Side-chain changes in a minibinder against a Paracoccaceae DUF4019 domain-containing protein

The starting design is a 64-residue minibinder that lies along the strands of its target, a DUF4019 domain-containing protein from Paracoccaceae. All structures and effects on binding described here are computed estimates, not measurements.

Target sequence: MIRKTLCAALLALAPVTVAHAQDGIDQRIVGEFTPSRDMTSAALGATAAFWAALDRGDLAIAYGLATPALRRAVTLEQFAAAVGPTADFGAPRRVLRLTWYHEQPDYPGTVLAVDWQVSEGETLLGGGYLIWQLQADGTFGLLRLDTTDLRE

Starting design: MVIRILKFKGYSAELAKARKDKFYVIIRPDPLNKKFPPIFNFKKEITEEEAKNMTKEEVKKLLE

Structure prediction before any mutation:
């Protein structure tokens, strides 16, 4: 399924440890950073919780995972209008790639982009990304997203 | 399926084939690009010929 775009930035430096932690998910790192297994698990758990809320139509619970920054930029009503039409694709969303950004110019701290797609067989139904910010308490809050519906 | 990807400063455009032989251009902001709204979605239906041959200049015009 996923090809190895294997982290061009890390090809020279990290041939080994990935094999023990995690099979089947393409990970990229931008910056000097190594996510722990617990951190990766927490991020994937937040992603799963967000998608489960969307699948239930629980847009308020999905919005509850937003960071304060996202909540200042969009209200629940605006979030629901933007996200609700693609809340249920009728097929599972699959993570294609995790990209960790650490201490980037103009973006302090740790941010994770989760790229995902929905397919039915070989037919692409949609895709997008979720952008998570690691918060001071060790949890992930939703900072940004995009989504595209190709069903029509 | 994504047929082509065109890279721009701050975003990319994916040119994709979808159901029923429909084709789309999809704009994806770079994840850390604050110039785009924090919730973003953009697609536009295009022809198969456009999916194969659309230039970066033509794509930029879709955002204007």
């Amino acid at each position: 399924m996923i090809r190895k775009t294997l982290c061009a930035a890390l090809l020279a430096l990290a041939p080994v440890t990935v094999a023990h932690a995690q099979d089947g998910i393409d990970q990229r790192i931008v910056g000097e950073f190594t996510p722990s297994r617990d951190m990766t698990s927490a991020a994937l758990g937040a992603t799963a919780a967000f998608w489960a809320a969307l699948d239930r139509g629980d847009l308020a619970i999905a919005y509850g995972l937003a960071t304060p920054a996202l909540r200042r930029a969009v209200t629940l009503e605006q979030f629901a209008a933007a996200v609700g039409p693609t809340a249920d694709f009728g097929a599972p969303r699959r993570v294609l790639r995790l990209t960790w950004y650490h201490e980037q110019p103009d973006y302090p701290g740790t941010v994770l982009a989760v790229d995902w797609q929905v397919s039915e067989g070989e037919t692409l139904l949609g895709g997008g990304y979720l952008i998570w910010q690691l918060q001071a308490d060790g949890t992930f809050g939703l900072l940004r997203l995009d989504t595209t519906d190709l069903r029509e | 399926m994504v047929i082509r990807i065109l890279k721009f400063k701050g975003y990319s455009a994916e040119l994709a084939k979808a159901r029923k032989d429909k084709f789309y251009v999809i704009i994806r902001p770079d994840p850390l690009n604050k110039k785009f709204p924090p919730i973003f979605n953009f697609k536009k239906e295009i022809t198969e010929e456009e999916a194969k041959n659309m230039t970066k200049e033509e794509v930029k015009k879709l955002l204007e």

The binder's second and third strands sit near the target's C-terminal end. There, binder Arg19 forms a salt bridge with target Glu120, and binder Tyr24 and Ile26 rest against target Leu150. Further along, binder Arg28 pairs with target Asp146. A long binder loop follows, in which Pro31 and Leu32 meet target Tyr101 and Lys34 reaches target Asp106 and Tyr107. The loop then runs beside target Arg144 to Thr147, making backbone hydrogen bonds and setting binder Ile39 among target Val74, Phe79 and Leu145. Every change below is to the binder and is compared with the current lead, initially the starting design.

Variant 1. For R28Y, K34F and I39A together, the predicted effect on binding is strongly unfavorable. Tyr28, in the third strand, lies against target Gly128, Tyr129 and Asp146 but cannot form the salt bridge that arginine made. In the loop, Phe34 contacts target Tyr107, Leu143 and Arg144, giving up the lysine's hydrogen bond to the Asp106 backbone. Ala39 only grazes target Ala82 and Leu145, whereas isoleucine reached Val74 and Phe79 as well. Vacating this hydrophobic site is plausibly costly, but the three effects cannot be separated, and none of the changes is kept.

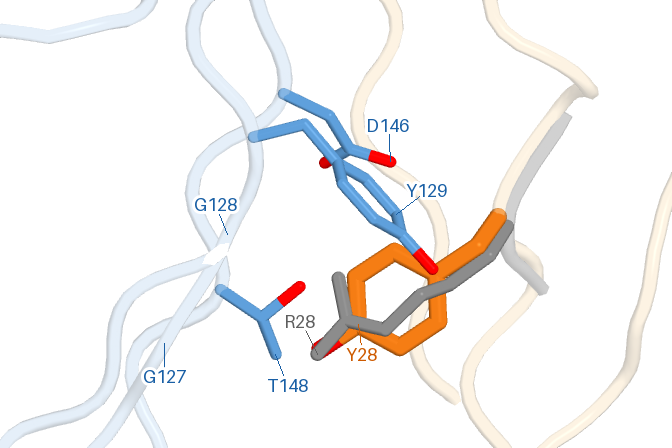
R28Y near target Gly128, Tyr129 and Asp146, with the old side chain in gray, the new one in orange and target residues in blue. Throughout, dashed lines are the polar contacts of just the one model drawn; the description keeps to bonds found in a majority of the models.

Variant 2. The binder is modified by R28M alone, and its predicted affinity holds about steady. Methionine loses the salt bridge to target Asp146 and lies against Gly128 and Tyr129. The ion pair therefore seems dispensable, perhaps because a long, flexible nonpolar chain recovers through packing what it loses in charge. The current lead retains Arg28.

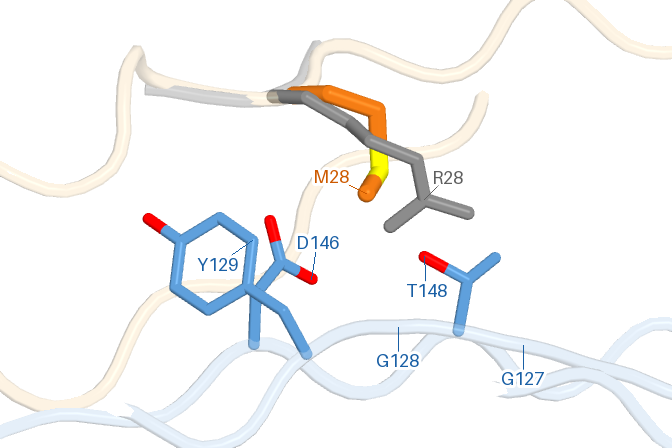
R28M with target Gly127, Gly128, Tyr129, Asp146 and Thr148.

Variant 3. Relative to the current lead, P38A makes the modelled interaction neither appreciably stronger nor weaker. Alanine gives up the proline ring's contact with target Leu70, in a helix, but preserves the backbone hydrogen bond to Leu145. This loop position appears to contribute mainly through its main chain. Pro38 stays.

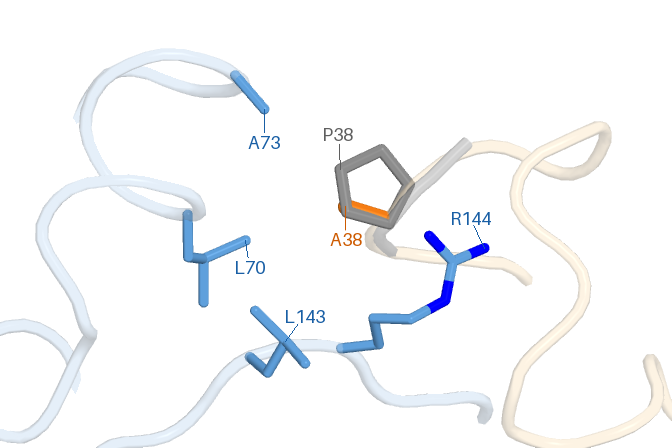
P38A beside target Leu70, Ala73, Leu143 and Arg144.

Variant 4. Predicted binding after D21G is improved. Position 21 lies in the loop between the binder's second and third strands, and neither residue there makes sustained contact with the target. The differences arise elsewhere: binder Met1 and Lys17 gain backbone hydrogen bonds to target Glu122 and Leu124, respectively. Meanwhile, binder Arg19 loses its packing against target Arg151, Lys22 its hydrogen bond to Glu152, and Leu32 its contact with Val111. Glycine can adopt backbone angles that other residues disfavor, so it may ease the turn and let the strands settle differently against the target. This variant becomes the current lead.

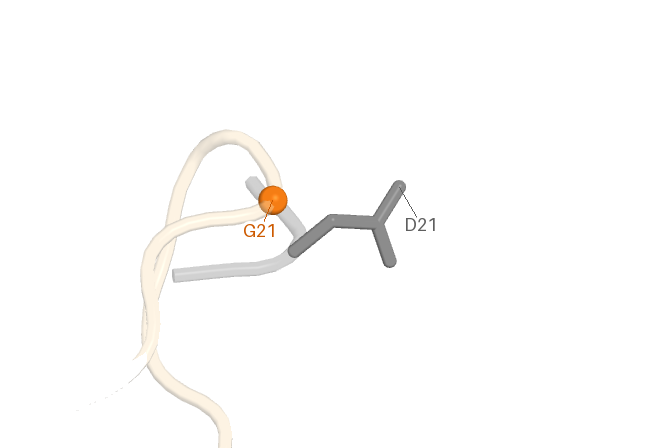
D21G, with no target residue near enough to be drawn.

Variant 5. With A18G, affinity for the target will probably stay put. Alanine and glycine at this second-strand position both only brush target Thr123, Leu124 and Leu150, so the methyl group apparently adds little. Binder Arg19 regains contact with target Arg151, while binder Pro29 loses contact with target Asp146. The current lead is unchanged.

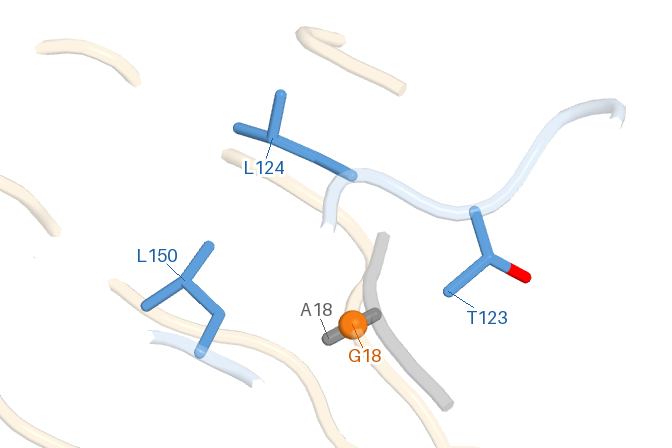
A18G next to target Thr123, Leu124 and Leu150.

Variant 6. For the combination of F8L, A18G and I26V, the computed verdict on binding is neutral. Position 8, in the first strand, stays clear of the target, and Gly18 makes the same glancing contacts as before. Valine is one carbon shorter than isoleucine but still covers target Thr148 and Leu150 from the third strand. A smaller branched hydrophobic residue thus seems adequate at position 26. These changes are not carried forward.

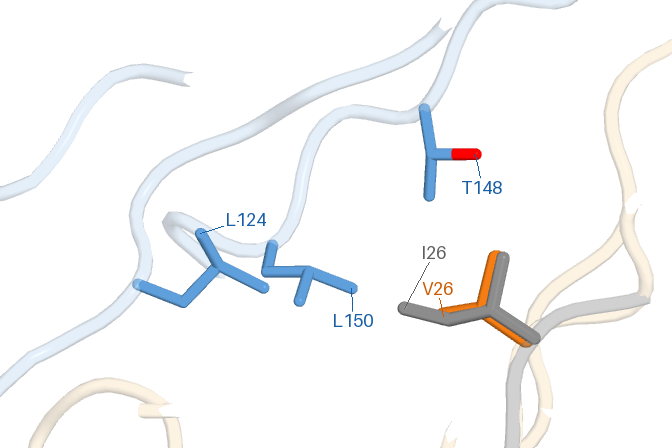
I26V with target Leu124, Thr148 and Leu150.

Variant 7. The binder receives K22E, Y24E and L32H, and its predicted affinity falls sharply. No reliable bound arrangement emerges, so only the former contacts can guide interpretation. In the third strand, Lys22 lay just within reach of target Glu152 and Tyr24 covered Leu150, while Leu32 in the loop nestled against target Tyr101, Gln104 and Tyr107. The changes would bring negative charge toward an acidic residue and make both packing sites more polar. Any of these effects could be responsible, and all three changes are discarded.

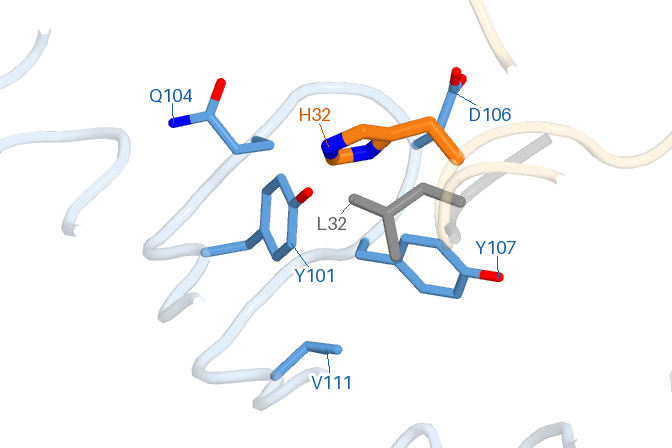
L32H with target Tyr101, Gln104, Asp106, Tyr107 and Val111.

Variant 8. Compared with the current lead, I26E makes the predicted interaction much weaker. Glutamate touches and hydrogen-bonds to target Thr148, but it loses Leu150 and places its carboxylate near that of Asp146. Binder Arg19 and Lys20 gain contacts along target Leu150 to Glu152, while the backbone bonds from binder Met1 and Lys17 disappear. Given the tolerance for valine, the likely problem is a negative charge at a hydrophobic site bordered by an acid. Ile26 is retained.

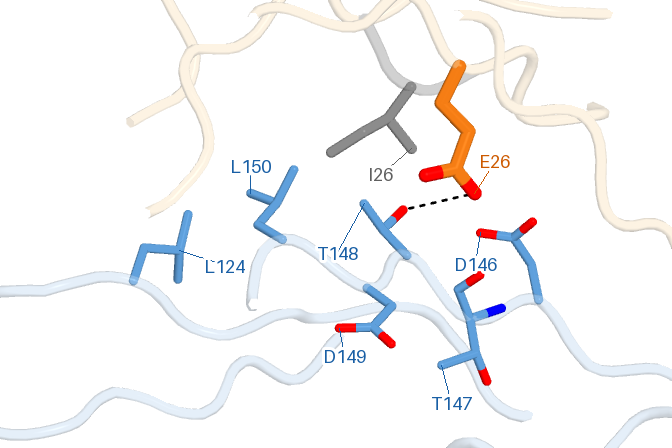
I26E among target Leu124, Asp146, Thr148 and Leu150.

Variant 9. Modelled binding after K34Q is reduced. Glutamine still lies against target Tyr107 but no longer touches Asp106 or hydrogen-bonds to its backbone. A shorter, neutral side chain is probably less suited to reaching this acidic part of the target loop. The backbone bonds from binder Met1 and Lys17 are again absent, although binder Arg19 and Leu32 recover contacts with target Arg151 and Val111. The current lead keeps Lys34.

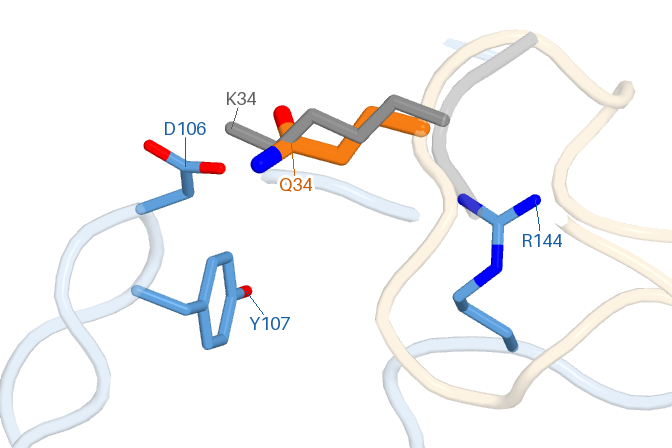
K34Q near target Asp106, Tyr107 and Arg144.

Variant 10. With I27Q, P29A and K34R, affinity is expected to remain about the same. In the third strand, Gln27 is as marginal to target Asp146 as isoleucine was. Ala29 loses the proline's contact with Asp146 but keeps the backbone hydrogen bond to Tyr129. Arg34 preserves both the hydrogen bond to the target Asp106 backbone and the contact with Tyr107. Taken with the glutamine result, this suggests that position 34 suits a long, positively charged side chain, though arginine is not tested alone. The set is not adopted.

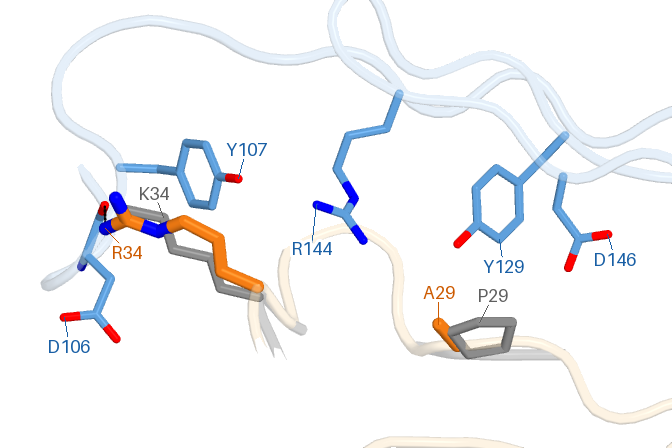
K34R and P29A with target Asp106, Tyr107, Tyr129, Arg144 and Asp146.

Variant 11. For K43R, the predicted effect on binding is neutral. From the binder's fourth strand, either side chain lies across target Thr148 and Leu150 and hydrogen-bonds to the Asp149 backbone. Both offer an aliphatic stem ending in a hydrogen-bond donor, which probably explains their equivalence. Lys43 remains in the current lead.

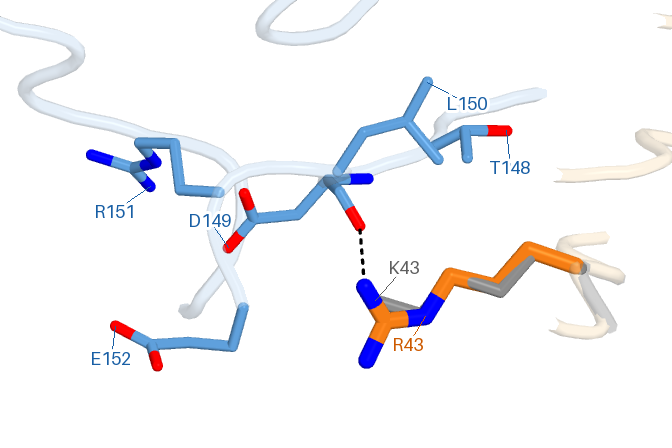
K43R alongside target Thr148 to Glu152.

Variant 12. The binder is modified by F8M, A18G and N41G, and its predicted affinity rises. Met8, like phenylalanine, stays away from the target, and Gly18 skims target Thr123 and Leu124. In the loop, Asn41 lightly touched target Ala82, Asp146 and Thr147, whereas Gly41 lightly touches Asp146, Thr147 and Thr148. These small differences do not account for the gain. A18G was neutral alone, which points toward the other changes or their combination. Glycine might relax the backbone beside the target strand, but no variant isolates this effect. All three changes enter the new current lead.

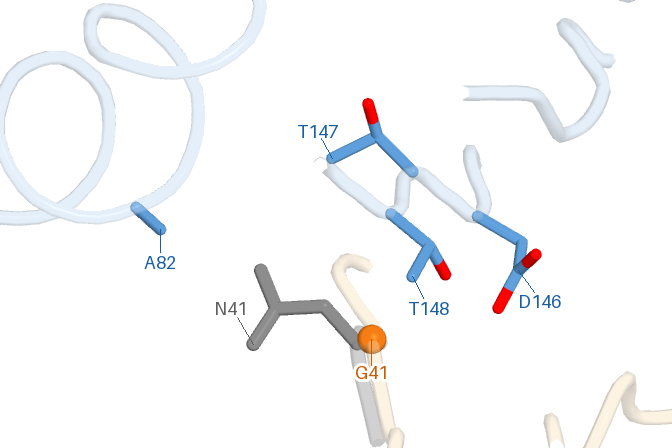
N41G with target Ala82, Asp146, Thr147 and Thr148.

Variant 13. Relative to the current lead, F40L weakens the computed interaction. Both residues at this loop position make backbone hydrogen bonds to target Leu145 and Thr147, so the contacts leave the loss unexplained. The aromatic ring may help hold the binder's own loop in shape. Phe40 is kept.

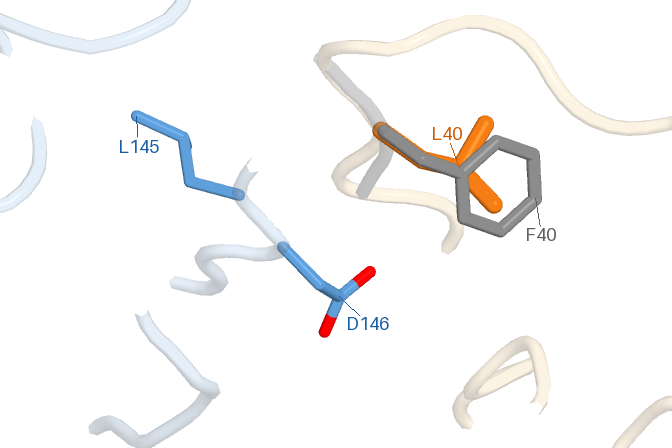
F40L beside target Leu145 and Asp146.

Variant 14. Predicted binding after A16I, Y24I and G41K is greatly reduced. In the second strand, Ile16 loses the faint contact that alanine had with target Leu124. Ile24 scarcely reaches target Leu150, which tyrosine covered. Lys41 adds a hydrogen bond to the target Ala82 backbone and lies against Thr147, and binder Arg19 gains a bond to the target Arg151 backbone. However, the backbone bonds from binder Met1 and Lys17 are lost. Poorer packing at position 24, or added bulk at 16 or 41, could outweigh the new bonds. None of the changes is retained.

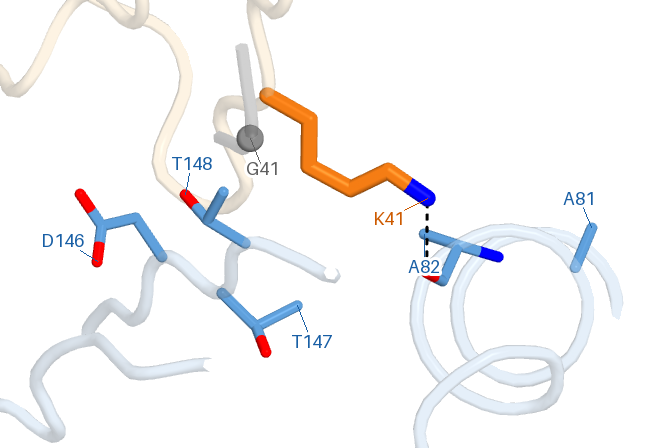
G41K near target Ala81, Ala82, Asp146, Thr147 and Thr148.

Variant 15. With P29V, affinity for the target will probably decrease substantially. Valine keeps the backbone hydrogen bond to target Tyr129 and adds one to Asp146, but neighboring binder Arg28 no longer rests against Tyr129. Alanine was tolerated here in variant 10, alongside other changes, so loss of the proline ring is unlikely to be the whole explanation. The branched side chain may instead distort the end of the strand. Pro29 stays.

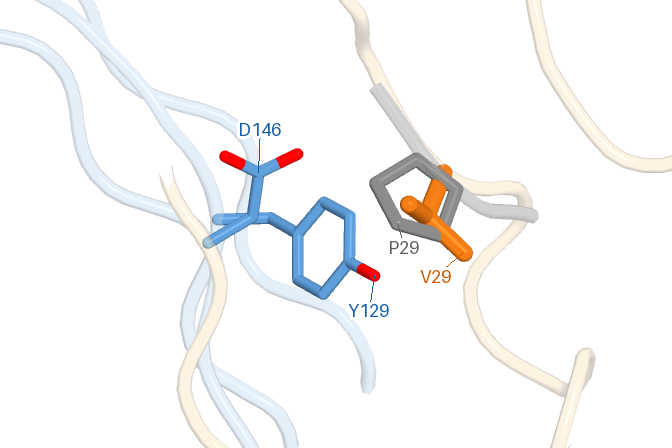
P29V with target Tyr129 and Asp146.

Variant 16. For L32I, the predicted verdict on binding is unfavorable. Isoleucine still meets target Tyr101 and Tyr107, but loses the contact with Gln104 and the backbone hydrogen bond to Tyr107. Binder Pro31 picks up a hydrogen bond to Tyr107 and a contact with Tyr129, while binder Asn33 loses its bond to target Arg144. Since the isomers are similarly hydrophobic, branching closer to the backbone probably shifts the loop into a poorer fit. Leu32 is retained.

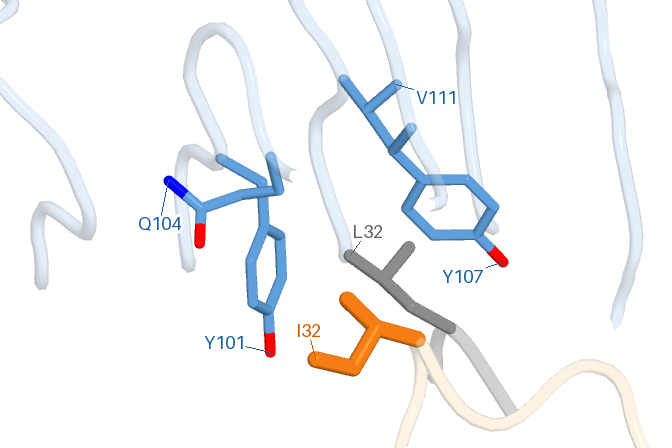
L32I among target Tyr101, Gln104, Tyr107 and Val111.

The best design overall is variant 12, which carries F8M, A18G, D21G and N41G. Its interface is modelled with confidence, and it is predicted to bind far better than the starting design.

Final design: MVIRILKMKGYSAELAKGRKGKFYVIIRPDPLNKKFPPIFGFKKEITEEEAKNMTKEEVKKLLE

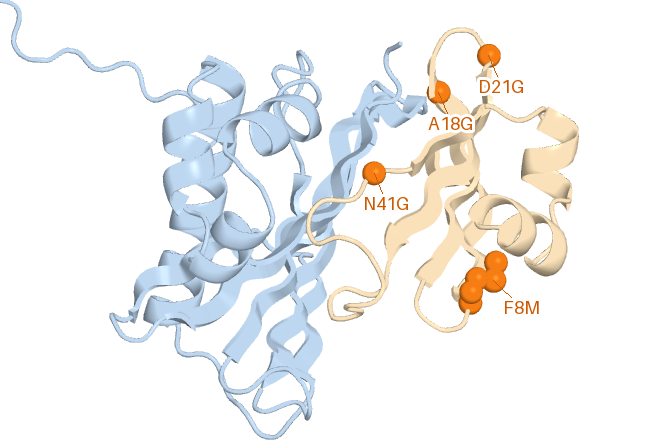
The final complex, with the target in pale blue, the binder in pale orange and side chains that differ from the start as orange spheres.

For this target, the predictions favor a binder whose loop follows target Arg144 to Thr147 through backbone hydrogen bonds, with Met1 and Lys17 adding backbone bonds to target Glu122 and Leu124. Around this framework, they favor Pro31 and Leu32 against the target's Tyr101 region, isoleucine or valine at 26 over target Thr148 and Leu150, and phenylalanine at 40. Lysine or arginine suits positions 34 and 43, where each reaches the target backbone. Tyr24 against target Leu150 and Ile39 against target Leu70, Val74, Phe79, Val83 and Leu145 also appear worth preserving, although they were changed only in combination. Binder Arg19 retains its salt bridge to target Glu120, which was not tested. Binder Arg28 pairs with target Asp115 in the final model, but methionine served about as well in the starting design.

The predicted gains come from positions with little or no direct contact: glycine at 21, and a combination that includes glycine at 41. The predictions disfavor an acid at 26, glutamine at 34, leucine at 40, and branching next to the backbone at 29 or 32. An added hydrogen bond does not appear to compensate for disturbing the fit at these sites.